Side-chain changes in a minibinder designed against a MoaD/ThiS family protein

The starting design was a 75-residue minibinder that laid its first and third helices against a MoaD/ThiS family protein from a Gammaproteobacteria bacterium. All structures and effects described here came from computation, with none measured experimentally.

Target sequence: MAVVILQSDFARRHTGGQTTLEVNASDYGSLLAVLDRRYPGLAVSLGVGMAVAIDGEIFPTPLLQAVGPDSEVHFLPVIGGG

Starting binder sequence: SSEERREALKAKIEKAAKDFFEIILENVKNNEELRERVERAYETFLERLGEAESEEEAEMIGEEFFIEALSIASQ

In silico complex, binder last:
């Protein structure tokens, strides 16, 4: 199971405060599908204004990136300006 | 061969984009205008992907659809 790690404020607003989610998926797109089914609307919330790091590497457009069974996936806010 | 790899990549991109398109459609299902825009974006994506001549071009086309669909859904 891949592990998705969210910021505390985001989790409070969208996942009932759960900052660590286990997801059975083999790529980023499937991971978003699982998350959105579990929390409707989450795929859009995670996709807009967020960078994603998969096993420590940041992908600005991660659509096809593979996710392994032990991968850590971090969603990090990207703020323009500054 | 390089042609075989390109066509395999296009198939992967098409599948990933289709799955993502379905997620976005569900997110905008109550707004007919946004739904039509996402559907049009997906149709344009399919046309561009079919005409792509390199792996790099195919990847860029998929990334542009991903960004566009999210932009539409966040309105």
């Amino acid at each position: 199971m891949a592990v998705v790690i969210l910021q505390s404020d985001f989790a409070r607003r969208h996942t009932g405060g759960q900052t660590t989610l286990e997801v059975n998926a083999s790529d980023y797109g499937s991971l978003l599908a699982v998350l959105d089914r579990r929390y409707p609307g989450l795929a859009v919330s995670l996709g807009v204004g967020m960078a994603v790091a998969i096993d420590g590497e940041i992908f600005p457009t991660p659509l096809l990136q593979a996710v392994g069974p032990d991968s850590e996936v971090h969603f990090l806010p990207v703020i323009g300006g500054g | 061969s390089s042609e075989e790899r390109r066509e395999a990549l296009k198939a992967k991109i098409e599948k990933a984009a289709k799955d993502f398109f379905e997620i976005i459609l569900e997110n905008v299902k109550n707004n007919e205008e946004l739904r039509e825009r996402v559907e049009r974006a997906y149709e344009t994506f399919l046309e561009r992907l079919g005409e792509a001549e390199s792996e790099e071009e195919a990847e860029m086309i998929g990334e542009e659809f991903f960004i566009e669909a999210l932009s539409i859904a966040s309105q």

On binder helix 1, Ile13, Ala16 and Phe20 met target Leu64, Leu63 and Leu32, respectively. Ile23 lay against target Leu32, Ala33 and Asp36, while Asn27 hydrogen-bonded to Asp36 and touched Val44. On helix 3, Glu63 hydrogen-bonded to target Thr61, which Ile67 also touched. Binder Phe66 covered target Tyr28, Pro62 and Leu63, Leu70 rested on Gly47 and Val48, and Ala73 met Val44. All changes below were in the binder.

The first mutant, L70V in helix 3, scored about level with the starting design. The shorter valine kept target Gly47 but no longer reached Val48, and the hydrogen bond to target Thr61 and the contact with Pro62 also lapsed. These losses carried little apparent cost, and the change was not kept.

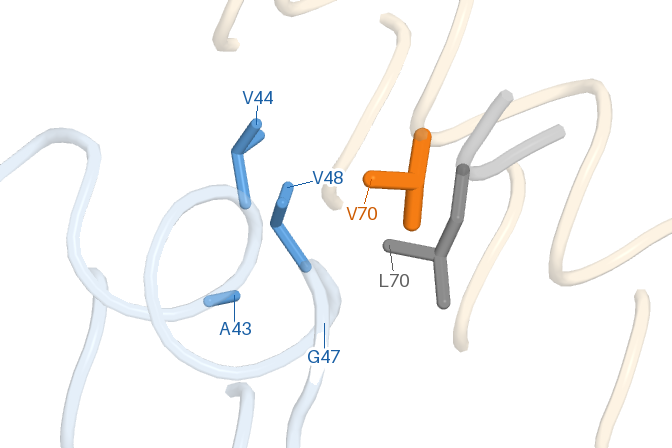
L70V beside target Ala43, Val44, Gly47 and Val48, with the old side chain in gray, the new one in orange and target residues in blue. In every panel, a dashed line is a polar contact in that particular model; the text counts only contacts that most of the models share.

I23V in helix 1 gave a better predicted binder and became the running best. Valine, one carbon smaller, stayed against target Ala33 and Asp36 while releasing Leu32, and binder Leu70 lost target Val48. Lost contacts alone do not explain a gain, though a compact side chain may sit more easily against this target helix.

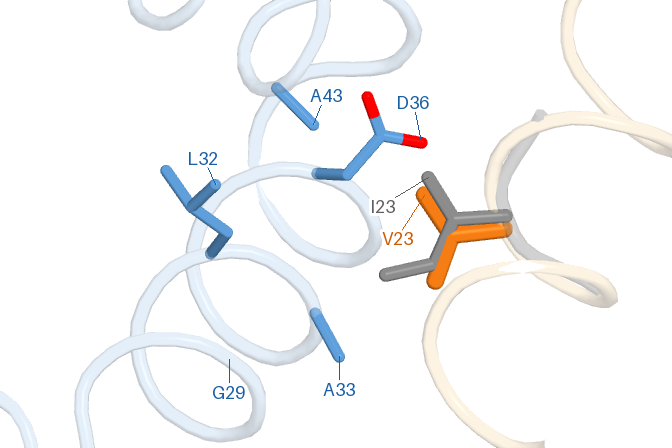
I23V with target Leu32, Ala33 and Asp36 among the surrounding residues.

A16V, also in helix 1, brought a large predicted gain and was carried forward. Alanine had touched only target Leu63, whereas valine also reached Gly29 and Leu64, probably filling spare room with nonpolar surface. Elsewhere, binder Asp19 formed a salt bridge with target Arg37, Val23 met the same arginine, and Glu63 hydrogen-bonded to the backbone of target Leu63. Binder Asn27 and Ala73 left target Val44, suggesting a small shift in seating.

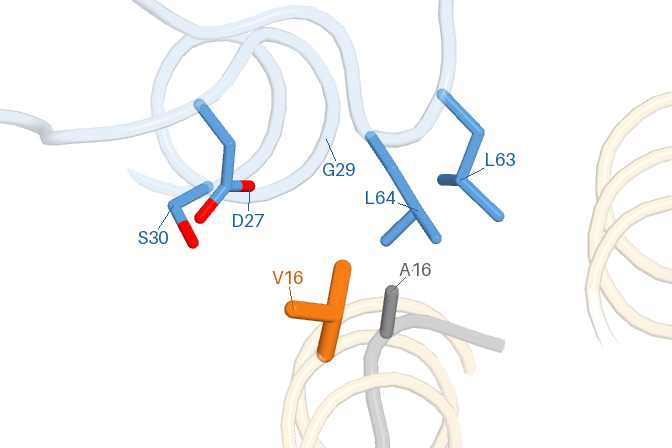
A16V near target Gly29, Leu63 and Leu64.

F66M in helix 3 left predicted binding essentially unchanged and was set aside. The ring had contacted target Tyr28, Leu32 and Leu63; methionine exchanged Leu32 for Thr61 and Pro62. Binder Glu63 lost its hold on target Leu63, while new contacts included binder Lys12 with target Leu64. A flexible hydrophobic chain apparently could stand in for the ring.

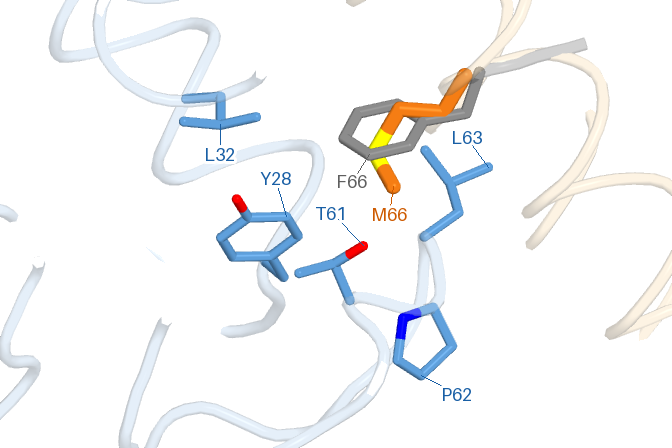
F66M among target Tyr28, Leu32, Thr61, Pro62 and Leu63.

L70V, now made in the design carrying Val16 and Val23, scored far below the running best. Leucine had spanned target Val44 and Gly47, and valine reached only Gly47. Although binder Asn27 and Ala73 regained Val44, the salt bridge to target Arg37 and the backbone bond to Leu63 disappeared. A formerly neutral change had become costly, perhaps because the new seating depended on leucine's reach.

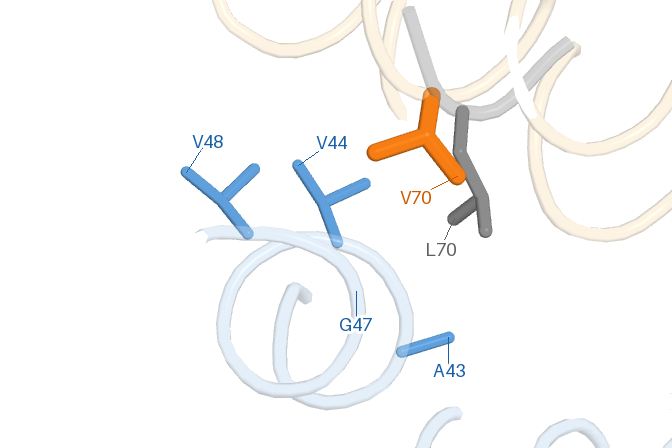
L70V in the later design, facing target Ala43, Val44, Gly47 and Val48.

D19N in helix 1 was expected to reduce affinity sharply. Asparagine resembles aspartate in shape but lacks its charge, and the salt bridge to target Arg37 gave way to no lasting contact. Binder Phe20 also lost target Leu32, Val23 lost Arg37, and Glu63 lost its backbone bond. The charge pair probably helped to position the wider interface.

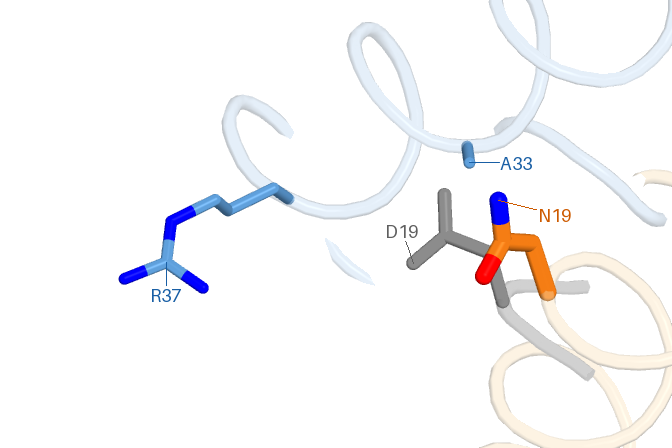
D19N next to target Ala33 and Arg37.

The mutant combining F20I, S71Q and S74A scored above the running best and replaced it. In helix 1, Ile20 touched target Gly29 where phenylalanine had touched Leu32. In helix 3, Ala74 settled against target Val48, which the polar serine had only grazed, and position 71 made no persistent contact before or after. Binder Glu22 added a salt bridge to target Arg37, Asn27 bonded to the backbone of target Gly41, and Leu70 gained target Ala43, although Val16 lost target Leu64. The gain could not be assigned to any single change.

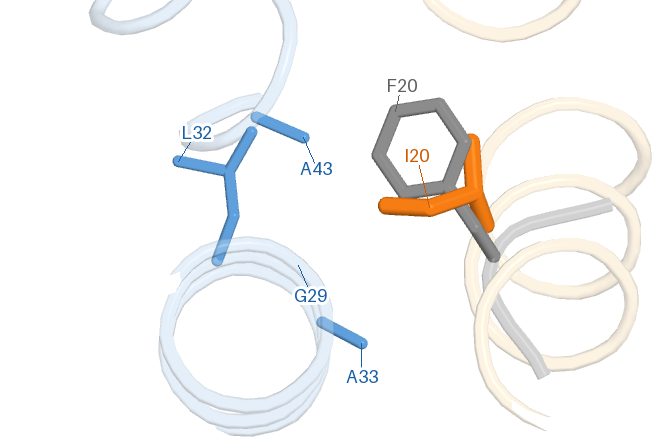
F20I with target Gly29, Leu32, Ala33 and Ala43.

L70F produced a much poorer predicted binder. Phenylalanine retained leucine's contacts with target Ala43, Val44 and Gly47 and added Leu32, but binder Val16 lost target Gly29 and both salt bridges to Arg37 broke. The bulky ring may have gained local contact at the price of displacing helix 1.

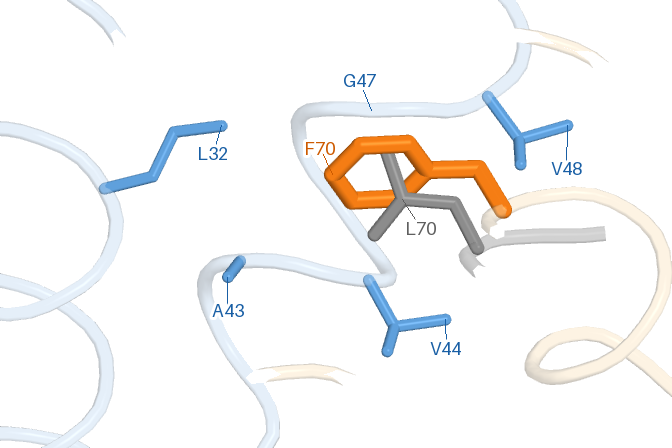
L70F against target Leu32, Ala43, Val44, Gly47 and Val48.

A73L, near the end of helix 3, caused a large predicted loss. Alanine had only brushed target Val44, and with leucine the binder could not be placed reliably on the target. Crowding is a plausible cause, but there were no dependable contacts to confirm it.

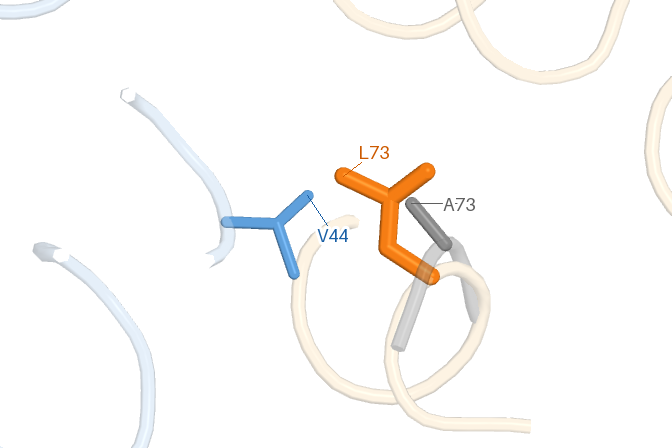
A73L laid onto the earlier design's pose, beside target Val44.

Together, L70S, Q71R and A73P scored far below the running best, and the binding arrangement became uncertain. Serine removed the hydrophobic chain that had covered target Ala43, Val44 and Gly47, proline may have distorted helix 3, and arginine replaced a residue with no stable target contact. Their separate effects were unresolved.

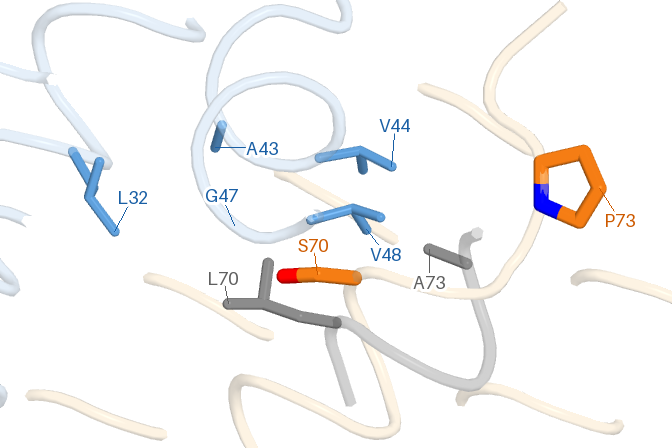
L70S and A73P, with target residues including Ala43, Val44 and Gly47.

G62A in helix 3 was neutral for predicted binding and was not adopted. Glycine had lain at the fringe of target Leu63, and alanine only skimmed Leu63 and Leu64. The added methyl group seemed to bury too little surface to matter.

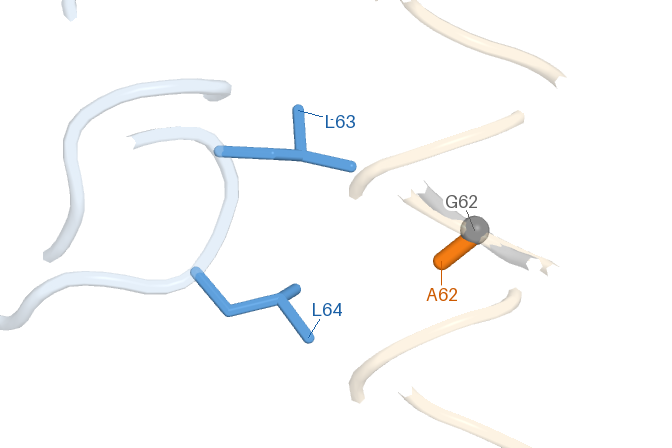
G62A near target Leu63 and Leu64.

I13V in helix 1 scored about the same as the running best, which kept Ile13. Both side chains contacted target Leu64, and in the mutant binder Val16 touched it again. Either branched hydrophobic residue appeared sufficient here.

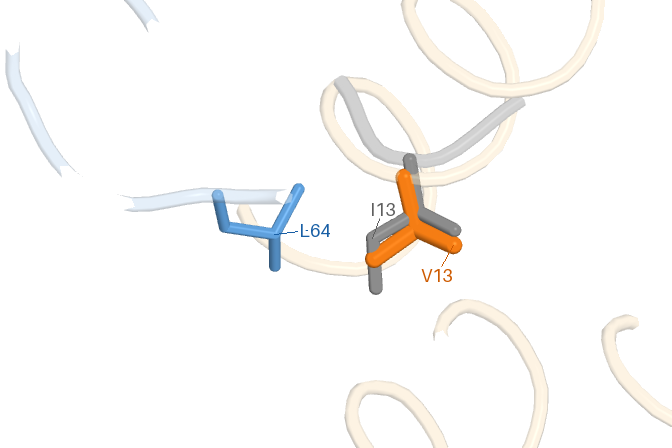
I13V alongside target Leu64.

Combining F66M, L70V and A74G was expected to reduce affinity greatly. Each helix 3 position gave up a target contact: Leu32 for Met66, Ala43 for Val70 and Val48 for Gly74. New helix 1 contacts with target Leu32 and Leu64 evidently did not compensate. The previous L70V result made that change a suspect, although this mutant did not isolate it.

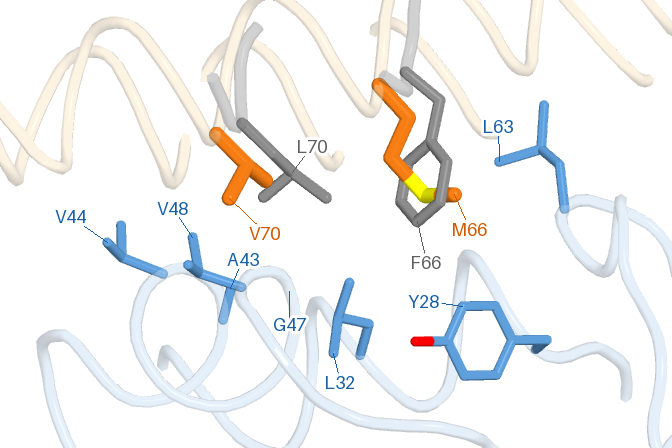
L70V and F66M across from target Tyr28, Leu32, Ala43, Val44, Gly47 and Leu63.

E63K in helix 3 led to a large predicted loss. Glutamate had lain against target Thr61 and Leu63 and hydrogen-bonded to the Leu63 backbone; lysine kept only Thr61. A lysine side chain cannot accept a hydrogen bond from a backbone amide, which probably outweighed the contacts gained elsewhere with target Thr61 and Leu64.

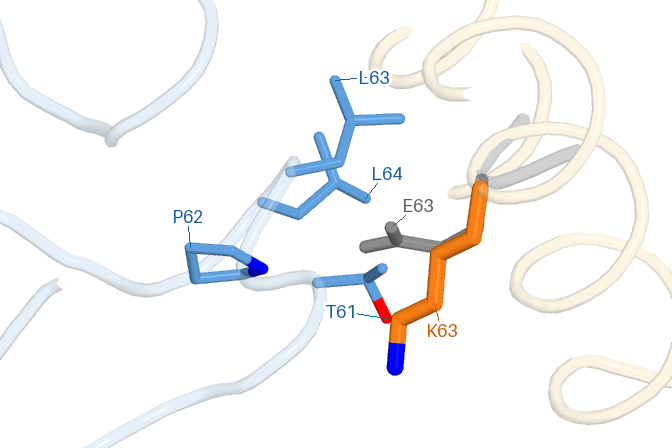
E63K at the target loop of Thr61, Pro62, Leu63 and Leu64.

E63I also made a far poorer predicted binder. Isoleucine touched target Leu63 but lost Thr61 and the backbone bond, and binder Ile20 left target Gly29. Since neither a positive nor a nonpolar replacement served, the carboxylate was probably the important feature.

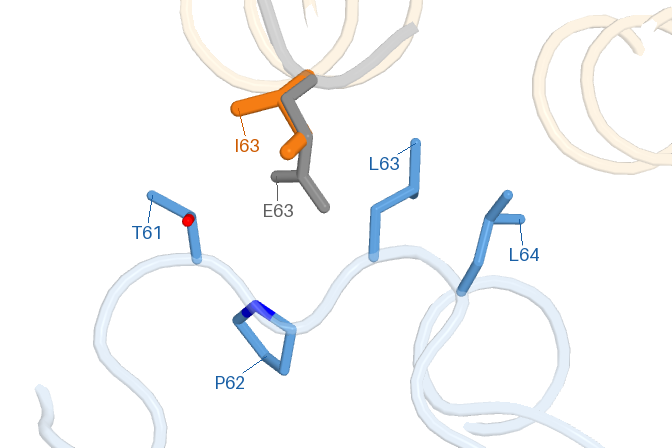
E63I beside target Thr61, Pro62, Leu63 and Leu64.

V23Y scored far below the running best. Valine had fitted against target Ala33, Asp36 and Arg37, whereas the tyrosine mutant yielded no trustworthy placement. Together with the earlier preference for valine over isoleucine, this suggested that space here was tight.

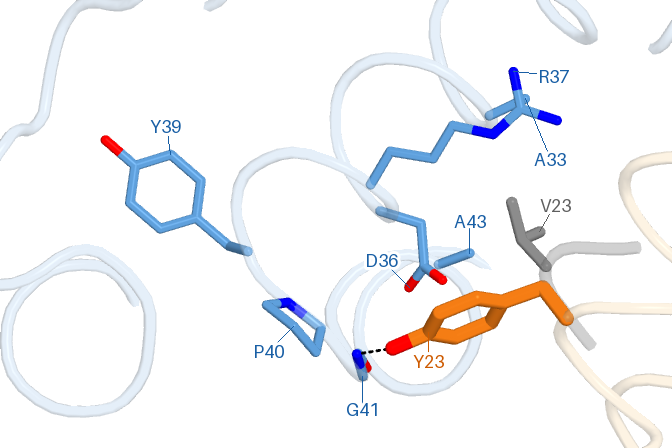
V23Y with target Ala33, Asp36, Arg37 and nearby residues.

L70A resulted in a large predicted loss. Alanine kept target Gly47 but lost Ala43 and Val44. Helix 1 gained contacts with target Leu32 and Leu64 but came away from Gly29, and binder Asp19 traded its salt bridge for a position near the like-charged target Asp27. With smaller and larger residues both disfavored, leucine seemed to set the spacing that helix 1 needed.

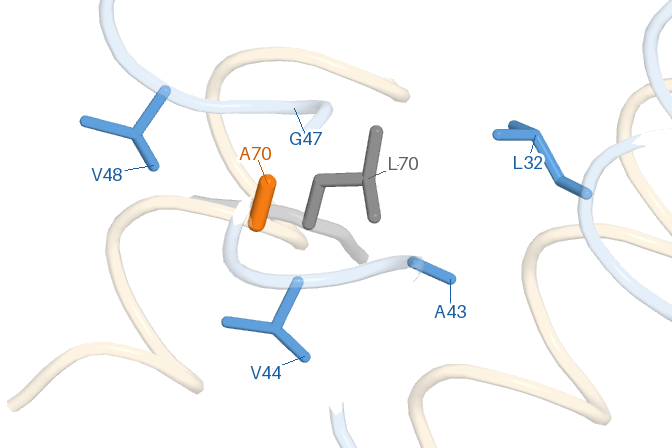
L70A opposite target Leu32, Ala43, Val44, Gly47 and Val48.

The best design overall carried A16V, F20I, I23V, S71Q and S74A. It was a far better predicted binder than the starting design, and its interface was modelled with confidence.

Final binder sequence: SSEERREALKAKIEKVAKDIFEVILENVKNNEELRERVERAYETFLERLGEAESEEEAEMIGEEFFIEALQIAAQ

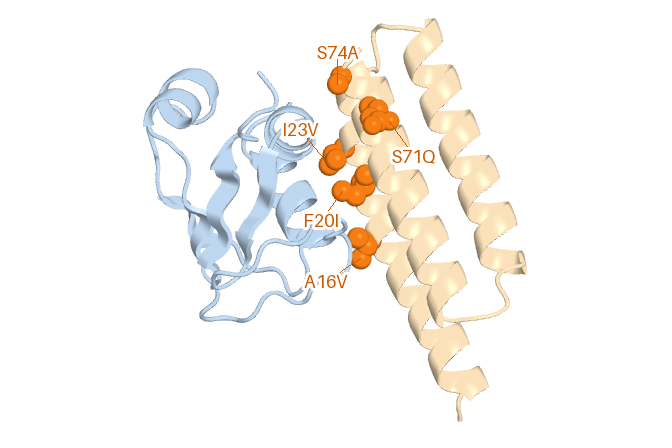
The final complex, with the target in pale blue, the binder in pale orange and side chains that differ from the start as orange spheres.

Against this target, the predictions favored closely sized hydrophobic side chains bordered by specific polar contacts. On binder helix 1, this meant isoleucine or valine at 13 against target Leu64, valine at 16 against Gly29 and Leu63, and compact valine at 23 against Ala33, Asp36 and Arg37. A negative charge at 19 was favored for pairing with target Arg37. Binder Glu22 shared that arginine and Asn27 bonded to target Asp36 and Gly41, though neither was varied.

On helix 3, the predictions favored glutamate at 63 for the target Leu63 backbone, phenylalanine at 66 over target Tyr28 and Leu63 (with methionine tolerated as a single change), and leucine at 70 over target Ala43, Val44 and Gly47. Binder Ile20 and Ala74 also made contacts but were supported only as part of a combined change. The predictions argued against removing the carboxylates at 19 or 63, placing bulky residues at 23 or 73, and shrinking or enlarging Leu70 in the improved interface.